# Refining a nanobody against 6-pyruvoyl tetrahydropterin synthase

The surface this nanobody covers is built mainly from two helical stretches, flanked by a short strand and some loops. It belongs to 6-pyruvoyl tetrahydropterin synthase from Methanocorpusculaceae. Every structure and outcome here is a computed prediction, untested by experiment.

Target sequence: MVTRIYKETHFDASHRLMHYEGKCSRLHGHRWSVEVWMDGTPDEKSRILLDYNIIKNIINVYDHQVVLNKDDPMVEALSRFQTPVLTNGDPTSELLAEDIRERLNTFCREHELSARVAKLRVWESEGCYAEVFAE

Starting nanobody: EVQLVESGGGTVQPGGSLRLSCEVSGTGGFVLSYGWDRQAPGKQRELVATITILGKINYADSVKGRFAISRDKDKNTVYLEMNNLKPEDTAVYYCDVLMFLHLSGAPSRSWGQGTQVTVSS

The two are predicted to dock like this:
Amino acid sequence: MVTRIYKETHFDASHRLMHYEGKCSRLHGHRWSVEVWMDGTPDEKSRILLDYNIIKNIINVYDHQVVLNKDDPMVEALSRFQTPVLTNGDPTSELLAEDIRERLNTFCREHELSARVAKLRVWESEGCYAEVFAE
Amino acid sequence: EVQLVESGGGTVQPGGSLRLSCEVSGTGGFVLSYGWDRQAPGKQRELVATITILGKINYADSVKGRFAISRDKDKNTVYLEMNNLKPEDTAVYYCDVLMFLHLSGAPSRSWGQGTQVTVSS
């Protein structure tokens, strides 16, 4: 029997899309909202599938960060002040959703937990989100 | 930026004991696990023991029952108690940490510079 848990959280981060022709190529920020659905079998002893605080803390790697394409020339300029979070490609809501799913699934694999992301939604703004599914 | 400093290595006779320590600092990210690896001359590095942040411990079969890994969260220190040491345990022992860093994607593993353990009669 598969159990599903749900966790909603958020992070504040700036980003830009260096290959975008328009306003999104300028550094700007959002309050990103993340919704996570995870499926699996709870631990027989603890009855926990995955601690909700673990989900939150993994996502918080992005909190109060600047998220940039690793190839963005802004990385060098910003690194005098802070270390940005680097992505393999422009940090769109789609790419962030993929990256967060992979981090959660990697944590679960490394800890030999059955939990896996069933669906993950990243809201860039009130009206805009991207979704990724299992695998 | 992460720093791993191993200590406690040395030379002992077969059947002896050693306690390795690793002080971990400057992680800057989300840690998934700590571990000890070893590399004997001419051989590939092998995983010896791991302890996850959830407290799950795993050992290589060759050391199970003889070695014990532990953490002191207050000192950010990882230990490896090595008992009933054998000549086959002779190697450089490396502390490691697996963590999510500022790079997107897979977690990164970092190692210290290592400490020599020699078991000889």
């Amino acid at each position: 029997m598969v159990t599903r848990i749900y966790k909603e959280t958020h992070f504040d981060a700036s980003h830009r899309l260096m290959h975008y022709e328009g306003k999104c190529s300028r550094l700007h920020g959002h309050r990103w909202s993340v919704e996570v659905w995870m499926d699996g079998t709870p631990d027989e002893k603890s009855r926990i599938l995955l601690d909700y605080n673990i989900i939150k803390n993994i996502i918080n790697v992005y909190d109060h960060q600047v998220v940039l394409n690793k190839d963005d020339p802004m990385v060098e300029a910003l690194s005098r002040f802070q270390t940005p979070v680097l992505t393999n490609g422009d940090p769109t809501s789609e790419l962030l959703a993929e990256d967060i799913r992979e981090r959660l699934n990697t944590f679960c694999r490394e800890h030999e937990l059955s939990a896996r992301v069933a669906k993950l939604r990243v809201w860039e703004s009130e009206g805009c989100y991207a979704e990724v599914f299992a695998e | 930026e992460v720093q791993l400093v191993e200590s406690g290595g040395g030379t002992v006779q077969p059947g002896g004991s050693l306690r390795l320590s690793c002080e971990v600092s400057g992680t800057g990210g989300f840690v998934l696990s700590y571990g000890w690896d070893r590399q004997a001359p001419g051989k590939q590095r092998e995983l010896v023991a791991t302890i996850t942040i959830l407290g799950k411990i795993n050992y290589a079969d060759s050391v199970k029952g003889r070695f014990a890994i532990s953490r002191d969260k207050d000192k950010n220190t990882v230990y490896l108690e090595m008992n009933n040491l054998k000549p086959e345990d002779t190697a450089v022992y490396y502390c490691d940490v697996l963590m999510f860093l500022h790079l997107s994607g897979a977690p990164s593993r970092s190692w210290g510079q290592g400490t020599q353990v020699t078991v000889s009669s």

Residues are numbered sequentially along each chain, without an antibody numbering scheme. The target's helices offer greasy side chains, including Ile58 and Phe107, among polar ones such as Asp99, Arg103, Glu110 and His111. The binder's CDR1 and CDR2 gather around target Phe107 and His111, while CDR3 reaches across to the strand carrying target Leu86.

Each mutant is made from, and compared with, the working design, meaning the best so far.

## 1. F100Y/S104R

The F100Y/S104R mutant comes out far lower in predicted affinity. In the starting CDR3, Phe100 rests against target Ile58, Arg103 and Thr106. Binder Ser104 pairs its backbone with that of target Leu86, touches Thr87 and hydrogen-bonds to Asp99.

The mutant cannot be placed reliably on the target, so its contacts are unknown. Tyrosine adds a hydroxyl that is costly to bury, and arginine brings bulk and charge where serine was compact. Either could be the obstacle. The starting design stays.

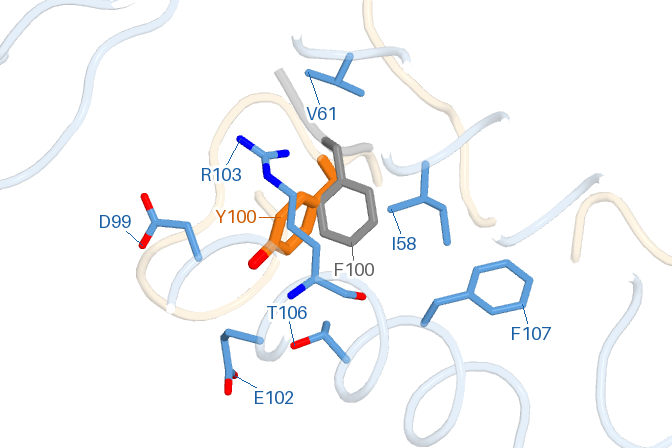
F100Y, with the mutant laid onto the earlier pose, showing the old side chain in gray, the new in orange, and target residues including Ile58, Arg103 and Thr106 in blue. The close-ups each come from a single predicted structure, whose polar contacts are dashed; the discussion ignores those that don't recur across predictions.

## 2. S33N/S104G/G105P

Should the binder carry S33N/S104G/G105P, its affinity is predicted to rise sharply. In CDR3, Gly105 only grazes target Arg103, whereas Pro105 lies against target Asp99 and Glu102. Binder Gly104 gives up serine's contacts with target Thr87 and Asp99 but keeps the backbone bond to Leu86. In CDR1, Ser33 has no lasting contact, and Asn33 just brushes target Glu110.

Glycine can adopt unusual backbone angles and proline restricts them, so the pair may shape a turn that presents the proline ring to the helix. The credit cannot be divided, and all three changes enter the working design.

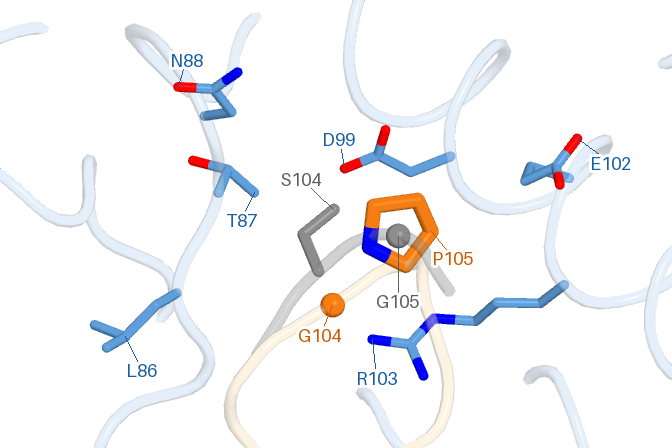
S104G and G105P beside target Leu86, Asp99, Glu102 and Arg103.

## 3. F30L/L101P/P107L

With F30L/L101P/P107L, predicted binding suffers badly. In CDR1, Phe30 spans target Asn57, Ile58 and Phe107, but the smaller leucine no longer reaches Phe107. In CDR3, Leu101 skims target Val61 and Arg103, and proline skims only Arg103.

Binder Leu107 keeps proline's contact with target Thr106 and adds Glu110. Meanwhile binder Leu32 loses Glu110, and binder Asn33 gains a hydrogen bond to target His111. Lost aromatic packing or an altered CDR3 shape may outweigh these gains. The mutant is set aside.

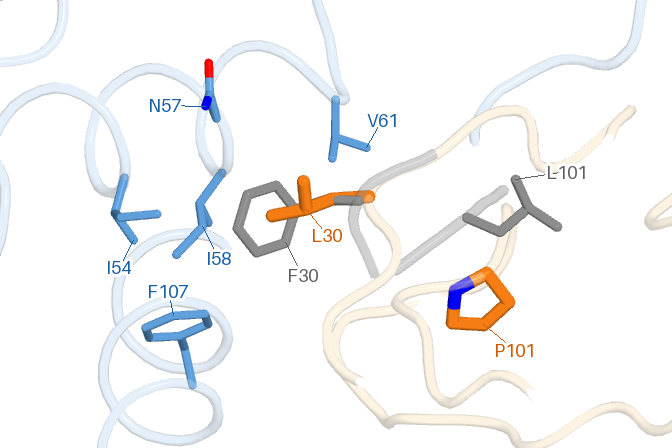
F30L and L101P with target Asn57, Ile58, Val61 and Phe107.

## 4. N33H/H102V/P105Y

For N33H/H102V/P105Y, computed affinity is far down, and no dependable pose emerges. In the working design, Asn33 lightly touches target Glu110, and Pro105 sits on target Asp99 and Glu102. Binder His102 contacts target Thr83 and Pro84 and forms a backbone bond with Leu86.

Valine branches next to that bonded backbone, while tyrosine removes proline's constraint and needs more room. Both could unsettle CDR3, though the larger histidine in CDR1 may also contribute. None is kept.

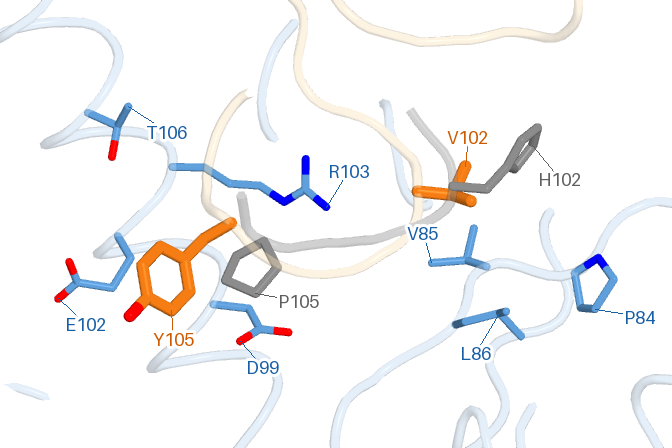
H102V and P105Y near target Pro84, Leu86, Asp99 and Glu102.

## 5. Y34W/L101G/H102P

If the binder takes on Y34W/L101G/H102P, its affinity is expected to rise. Binder Gly101 replaces leucine's glancing contacts with a backbone hydrogen bond to target Arg103. Binder Pro102 sits against target Thr83 and Val85, where histidine met Thr83 and Pro84. The backbone bond to target Leu86 survives, presumably through proline's carbonyl, since proline has no amide hydrogen to donate.

Nearby, binder Phe100 gains target Phe107, and binder Leu103 leaves target Leu86. This second glycine-proline pair may seat CDR3 more favorably. Neither tyrosine nor tryptophan at binder position 34 contacts the target consistently, so contacts cannot explain any effect there. All three changes carry forward.

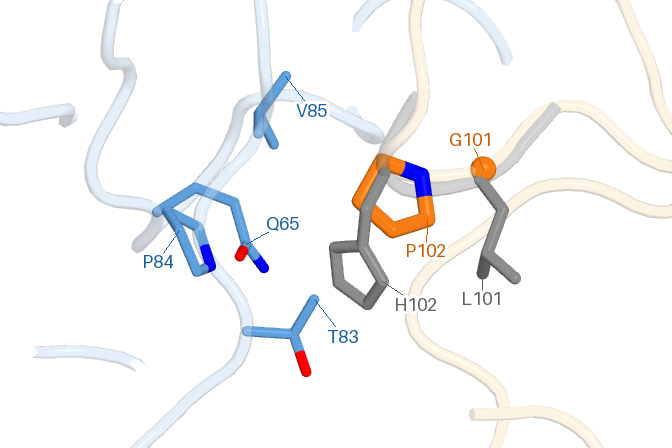
H102P and L101G alongside target Gln65, Thr83, Pro84 and Val85.

## 6. F30Y/L32F/P105F

As for F30Y/L32F/P105F, modelled binding is much weaker, with no trustworthy placement on the target. Binder Phe30 now nestles among target Ile54, Asn57, Ile58 and Phe107. Its CDR1 neighbor Leu32 contacts target Phe107, Glu110 and His111, and bonds to His111 through its backbone.

This mutant enlarges both residues and swaps the compact Pro105 for a large ring. Crowding, a buried hydroxyl or a looser CDR3 could each be responsible, so no single change is ruled out. The working design stands.

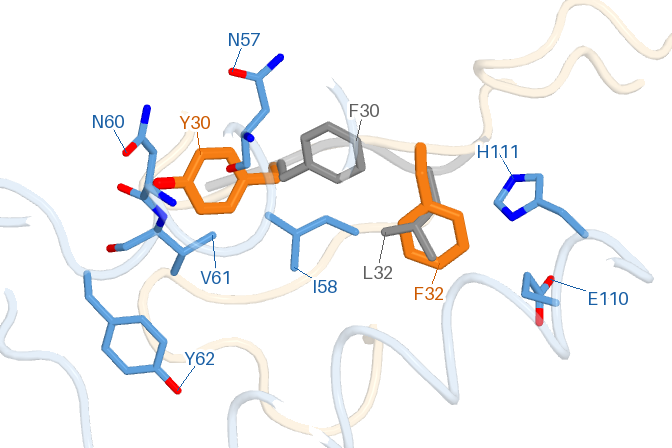
F30Y and L32F, laid onto the earlier pose, near target Asn57, Ile58, Glu110 and His111.

## 7. G29N/L98M/G104D

The G29N/L98M/G104D mutant registers a steep drop in predicted affinity. In CDR1, Gly29 grazes target Val61, while asparagine finds no regular partner. In CDR3, Met98 only brushes target Glu110, against which leucine sits firmly. Binder Leu32 also loses its packing against target Glu110 and His111.

In the working design, Gly104 makes a backbone hydrogen bond to target Arg103. Aspartate might seem a natural partner for arginine, yet it loses that bond and hardly touches it. Backbone geometry may matter more here than charge. These changes are dropped.

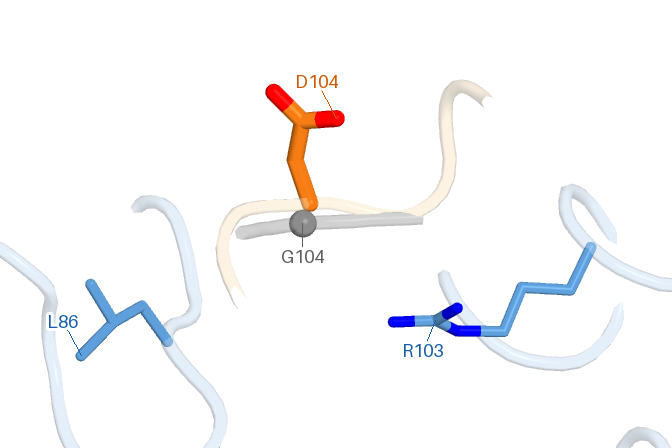
G104D beside target Leu86 and Arg103.

## 8. G29V/L98F/G101I

Should the binder carry G29V/L98F/G101I, its predicted affinity falls steeply, and its position on the target becomes uncertain. Two binder glycines, Gly29 near target Val61 and Gly101 bonded to target Arg103, become branched residues with less backbone freedom. Binder Phe98 puts a large nonpolar ring where leucine meets the acidic target Glu110. Strain or crowding is plausible, and the working design is retained.

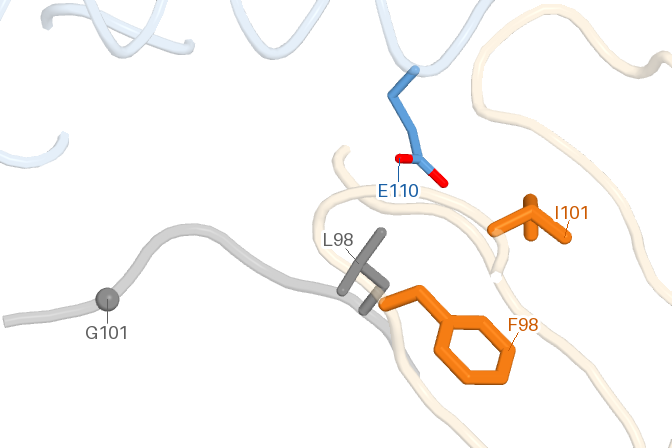
G101I and L98F, laid onto the earlier pose, with target Glu110.

## 9. G29D/N33Q/L54G

With G29D/N33Q/L54G, expected binding deteriorates greatly, and no convincing complex forms in the prediction. In CDR2, Leu54 lies against target Ile54, Phe107, His111 and Leu113, a largely greasy patch that glycine has no side chain to cover.

Binder Asn33 by now hydrogen-bonds to target Glu110 and His111, and the longer glutamine may misplace its amide. Binder Asp29 adds a charge near the nonpolar target Val61. Any of these might hurt, and none is adopted.

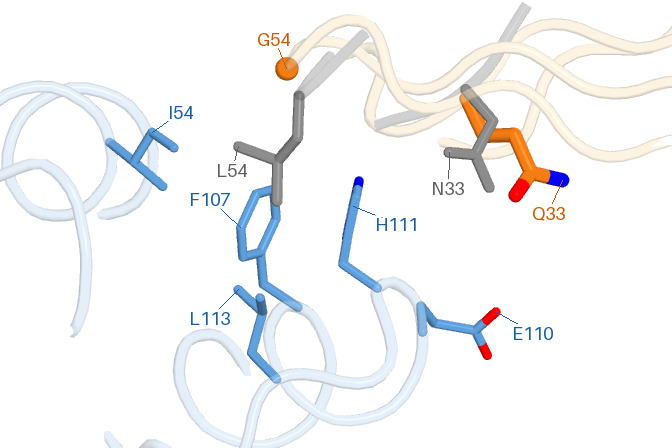
L54G and N33Q with target Ile54, Phe107, Glu110, His111 and Leu113.

## 10. L54F/F100I

For L54F/F100I, computed affinity is sharply down. Binder Phe54 meets the same target residues as leucine, so its larger ring recruits no new partner. Binder Ile100 keeps target Arg103 and Thr106 but loses Ile58 and Phe107, the hydrophobic residues that phenylalanine reaches.

Binder Leu103 regains target Leu86, evidently without making up the difference. The contacts point toward position 100, although F100I is not tested alone. The working design is unchanged.

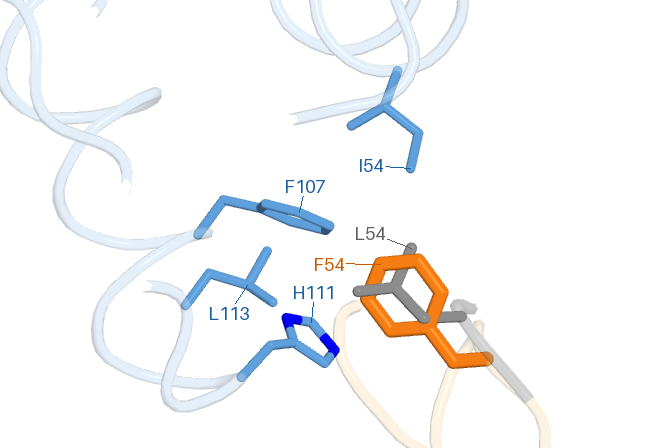
L54F against target Ile54, Phe107, His111 and Leu113.

## 11. L54I/F100Y/P105L

If the binder bears L54I/F100Y/P105L, its affinity is predicted to fall a long way, with no reliable pose to inspect. Isoleucine moves the branch point of the CDR2 side chain facing target Phe107 and Leu113. Leucine removes the proline ring that rests on target Asp99 and Glu102.

Both mutants containing F100Y lack a settled pose, which suggests that a hydroxyl is unwelcome near target Ile58, though each has other changes. This one is also discarded.

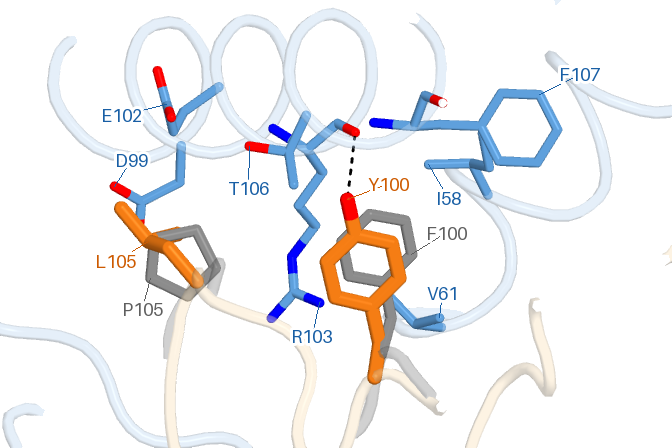
F100Y and P105L near target Ile58, Asp99, Glu102, Arg103 and Phe107.

## 12. F30L/P105S/P107S

As for F30L/P105S/P107S, modelled binding suffers heavily, and the binder has no clear placement. Leucine shrinks the CDR1 side chain lying on target Ile58 and Phe107. The serines replace two CDR3 prolines, one against target Asp99 and Glu102, the other against target Thr106. Serine offers less packing surface and more flexibility, which could make the loop costlier to order on binding. The working design remains.

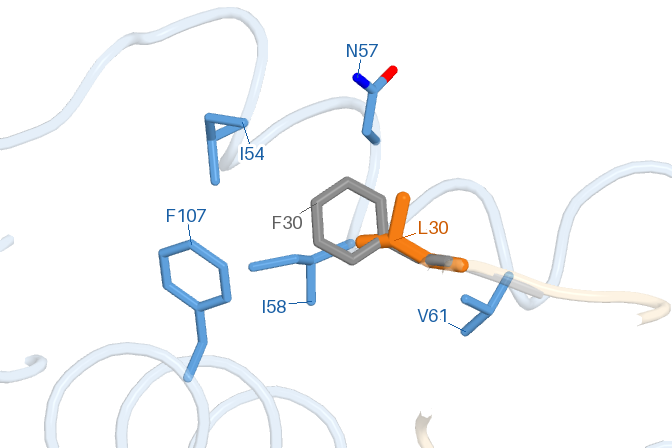
F30L with target Ile54, Asn57, Ile58 and Phe107.

## 13. F30L/I53D/P105L

The F30L/I53D/P105L mutant shows a large predicted loss of affinity and yields no credible pose. In CDR2, Ile53 rests on target Ile54 and Phe107. Aspartate there would have to shed water with no compensating charge from those residues. However, F30L and P105L both appear in earlier poor mutants, so I53D cannot be singled out. Nothing carries forward.

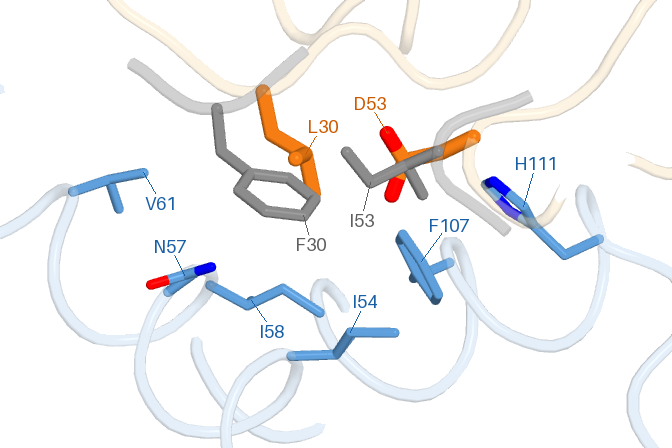
F30L and I53D near target Ile54, Ile58, Phe107 and His111.

## 14. G101L/P105G

Should the binder carry G101L/P105G, which restores two starting residues, its expected affinity falls markedly. Binder Leu101 keeps the backbone bond to target Arg103, so that bond does not require glycine. Binder Gly105 only skims target Asp99 and Arg103, losing proline's packing on the helix.

Binder Pro102, though unchanged, loses target Thr83 and its backbone bond to Leu86, while binder Leu103 regains contact with target Leu86. This suggests that the residues of this loop hold one another in position. The working design keeps Gly101 and Pro105.

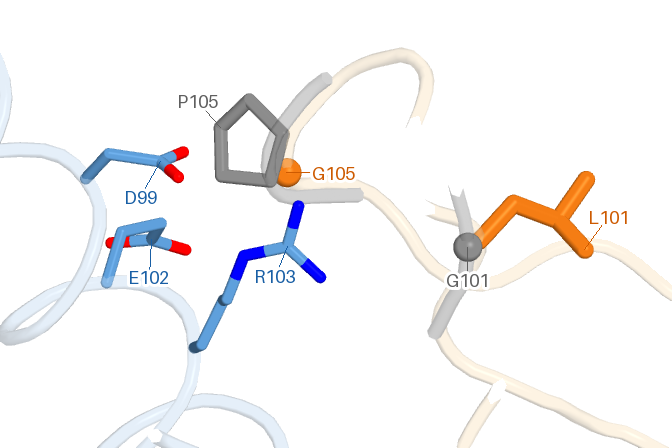
P105G and G101L beside target Asp99, Glu102 and Arg103.

## 15. L32F/L98K

With L32F/L98K, predicted binding improves. Where binder Leu98 merely rests against target Glu110, lysine forms a salt bridge with it. Binder Phe32 lies against target Phe107 and His111, giving up leucine's contact with Glu110 and its backbone bond to His111. Binder Phe30 and Leu54 both lose target Phe107, and binder Phe100 loses target Thr106.

The result suggests a better chemical match, with charge facing charge and a ring facing rings, though neither change is isolated. It also shows that L32F, part of the poor sixth mutant, can be accommodated in different company. Both changes are kept.

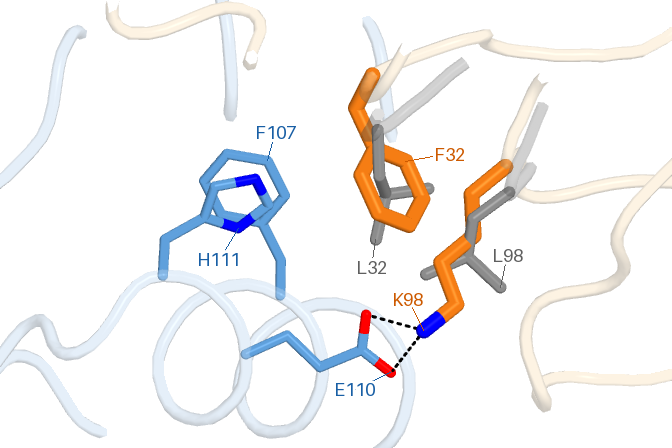
L32F and L98K with target Phe107, Glu110 and His111.

## The resulting design

The L32F/L98K mutant is the best design overall. It has a confidently modelled interface and far better predicted binding than the start, from which it differs by L32F/S33N/Y34W/L98K/L101G/H102P/S104G/G105P.

Final nanobody: EVQLVESGGGTVQPGGSLRLSCEVSGTGGFVFNWGWDRQAPGKQRELVATITILGKINYADSVKGRFAISRDKDKNTVYLEMNNLKPEDTAVYYCDVKMFGPLGPAPSRSWGQGTQVTVSS

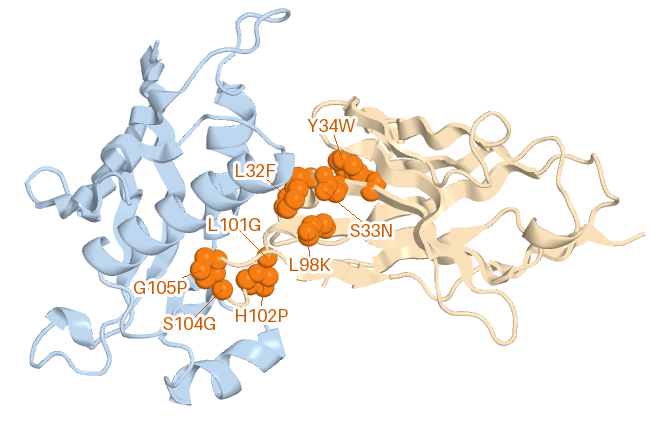
The whole final complex, with the target in pale blue, the binder in pale orange and side chains that differ from the start as orange spheres.

## What this target wants from a binder

The predictions favor hydrophobic cover over target Ile58, Phe107, His111 and Leu113. The binder supplies it with phenylalanines at 30, 32 and 100, together with Ile53 and Leu54. At the polar edge, they favor matched partners: binder Lys98 with target Glu110, Lys56 with Glu112, and Asn33 with His111.

In CDR3, they favor glycines at 101 and 104, whose backbones bond to target Arg103, each followed by a proline. Binder Pro102 meets the target strand at Val85 and Leu86, while Pro105 and Pro107 rest on the helix.

They disfavor shrinking or hydroxylating binder Phe30 and Phe100, stripping hydrophobic side chains from CDR2, replacing Pro105, and adding side chains at Gly29, Gly101 or Gly104. Because every mutant combines changes, these preferences are inferred from patterns across the predictions, and no single change is tested by itself.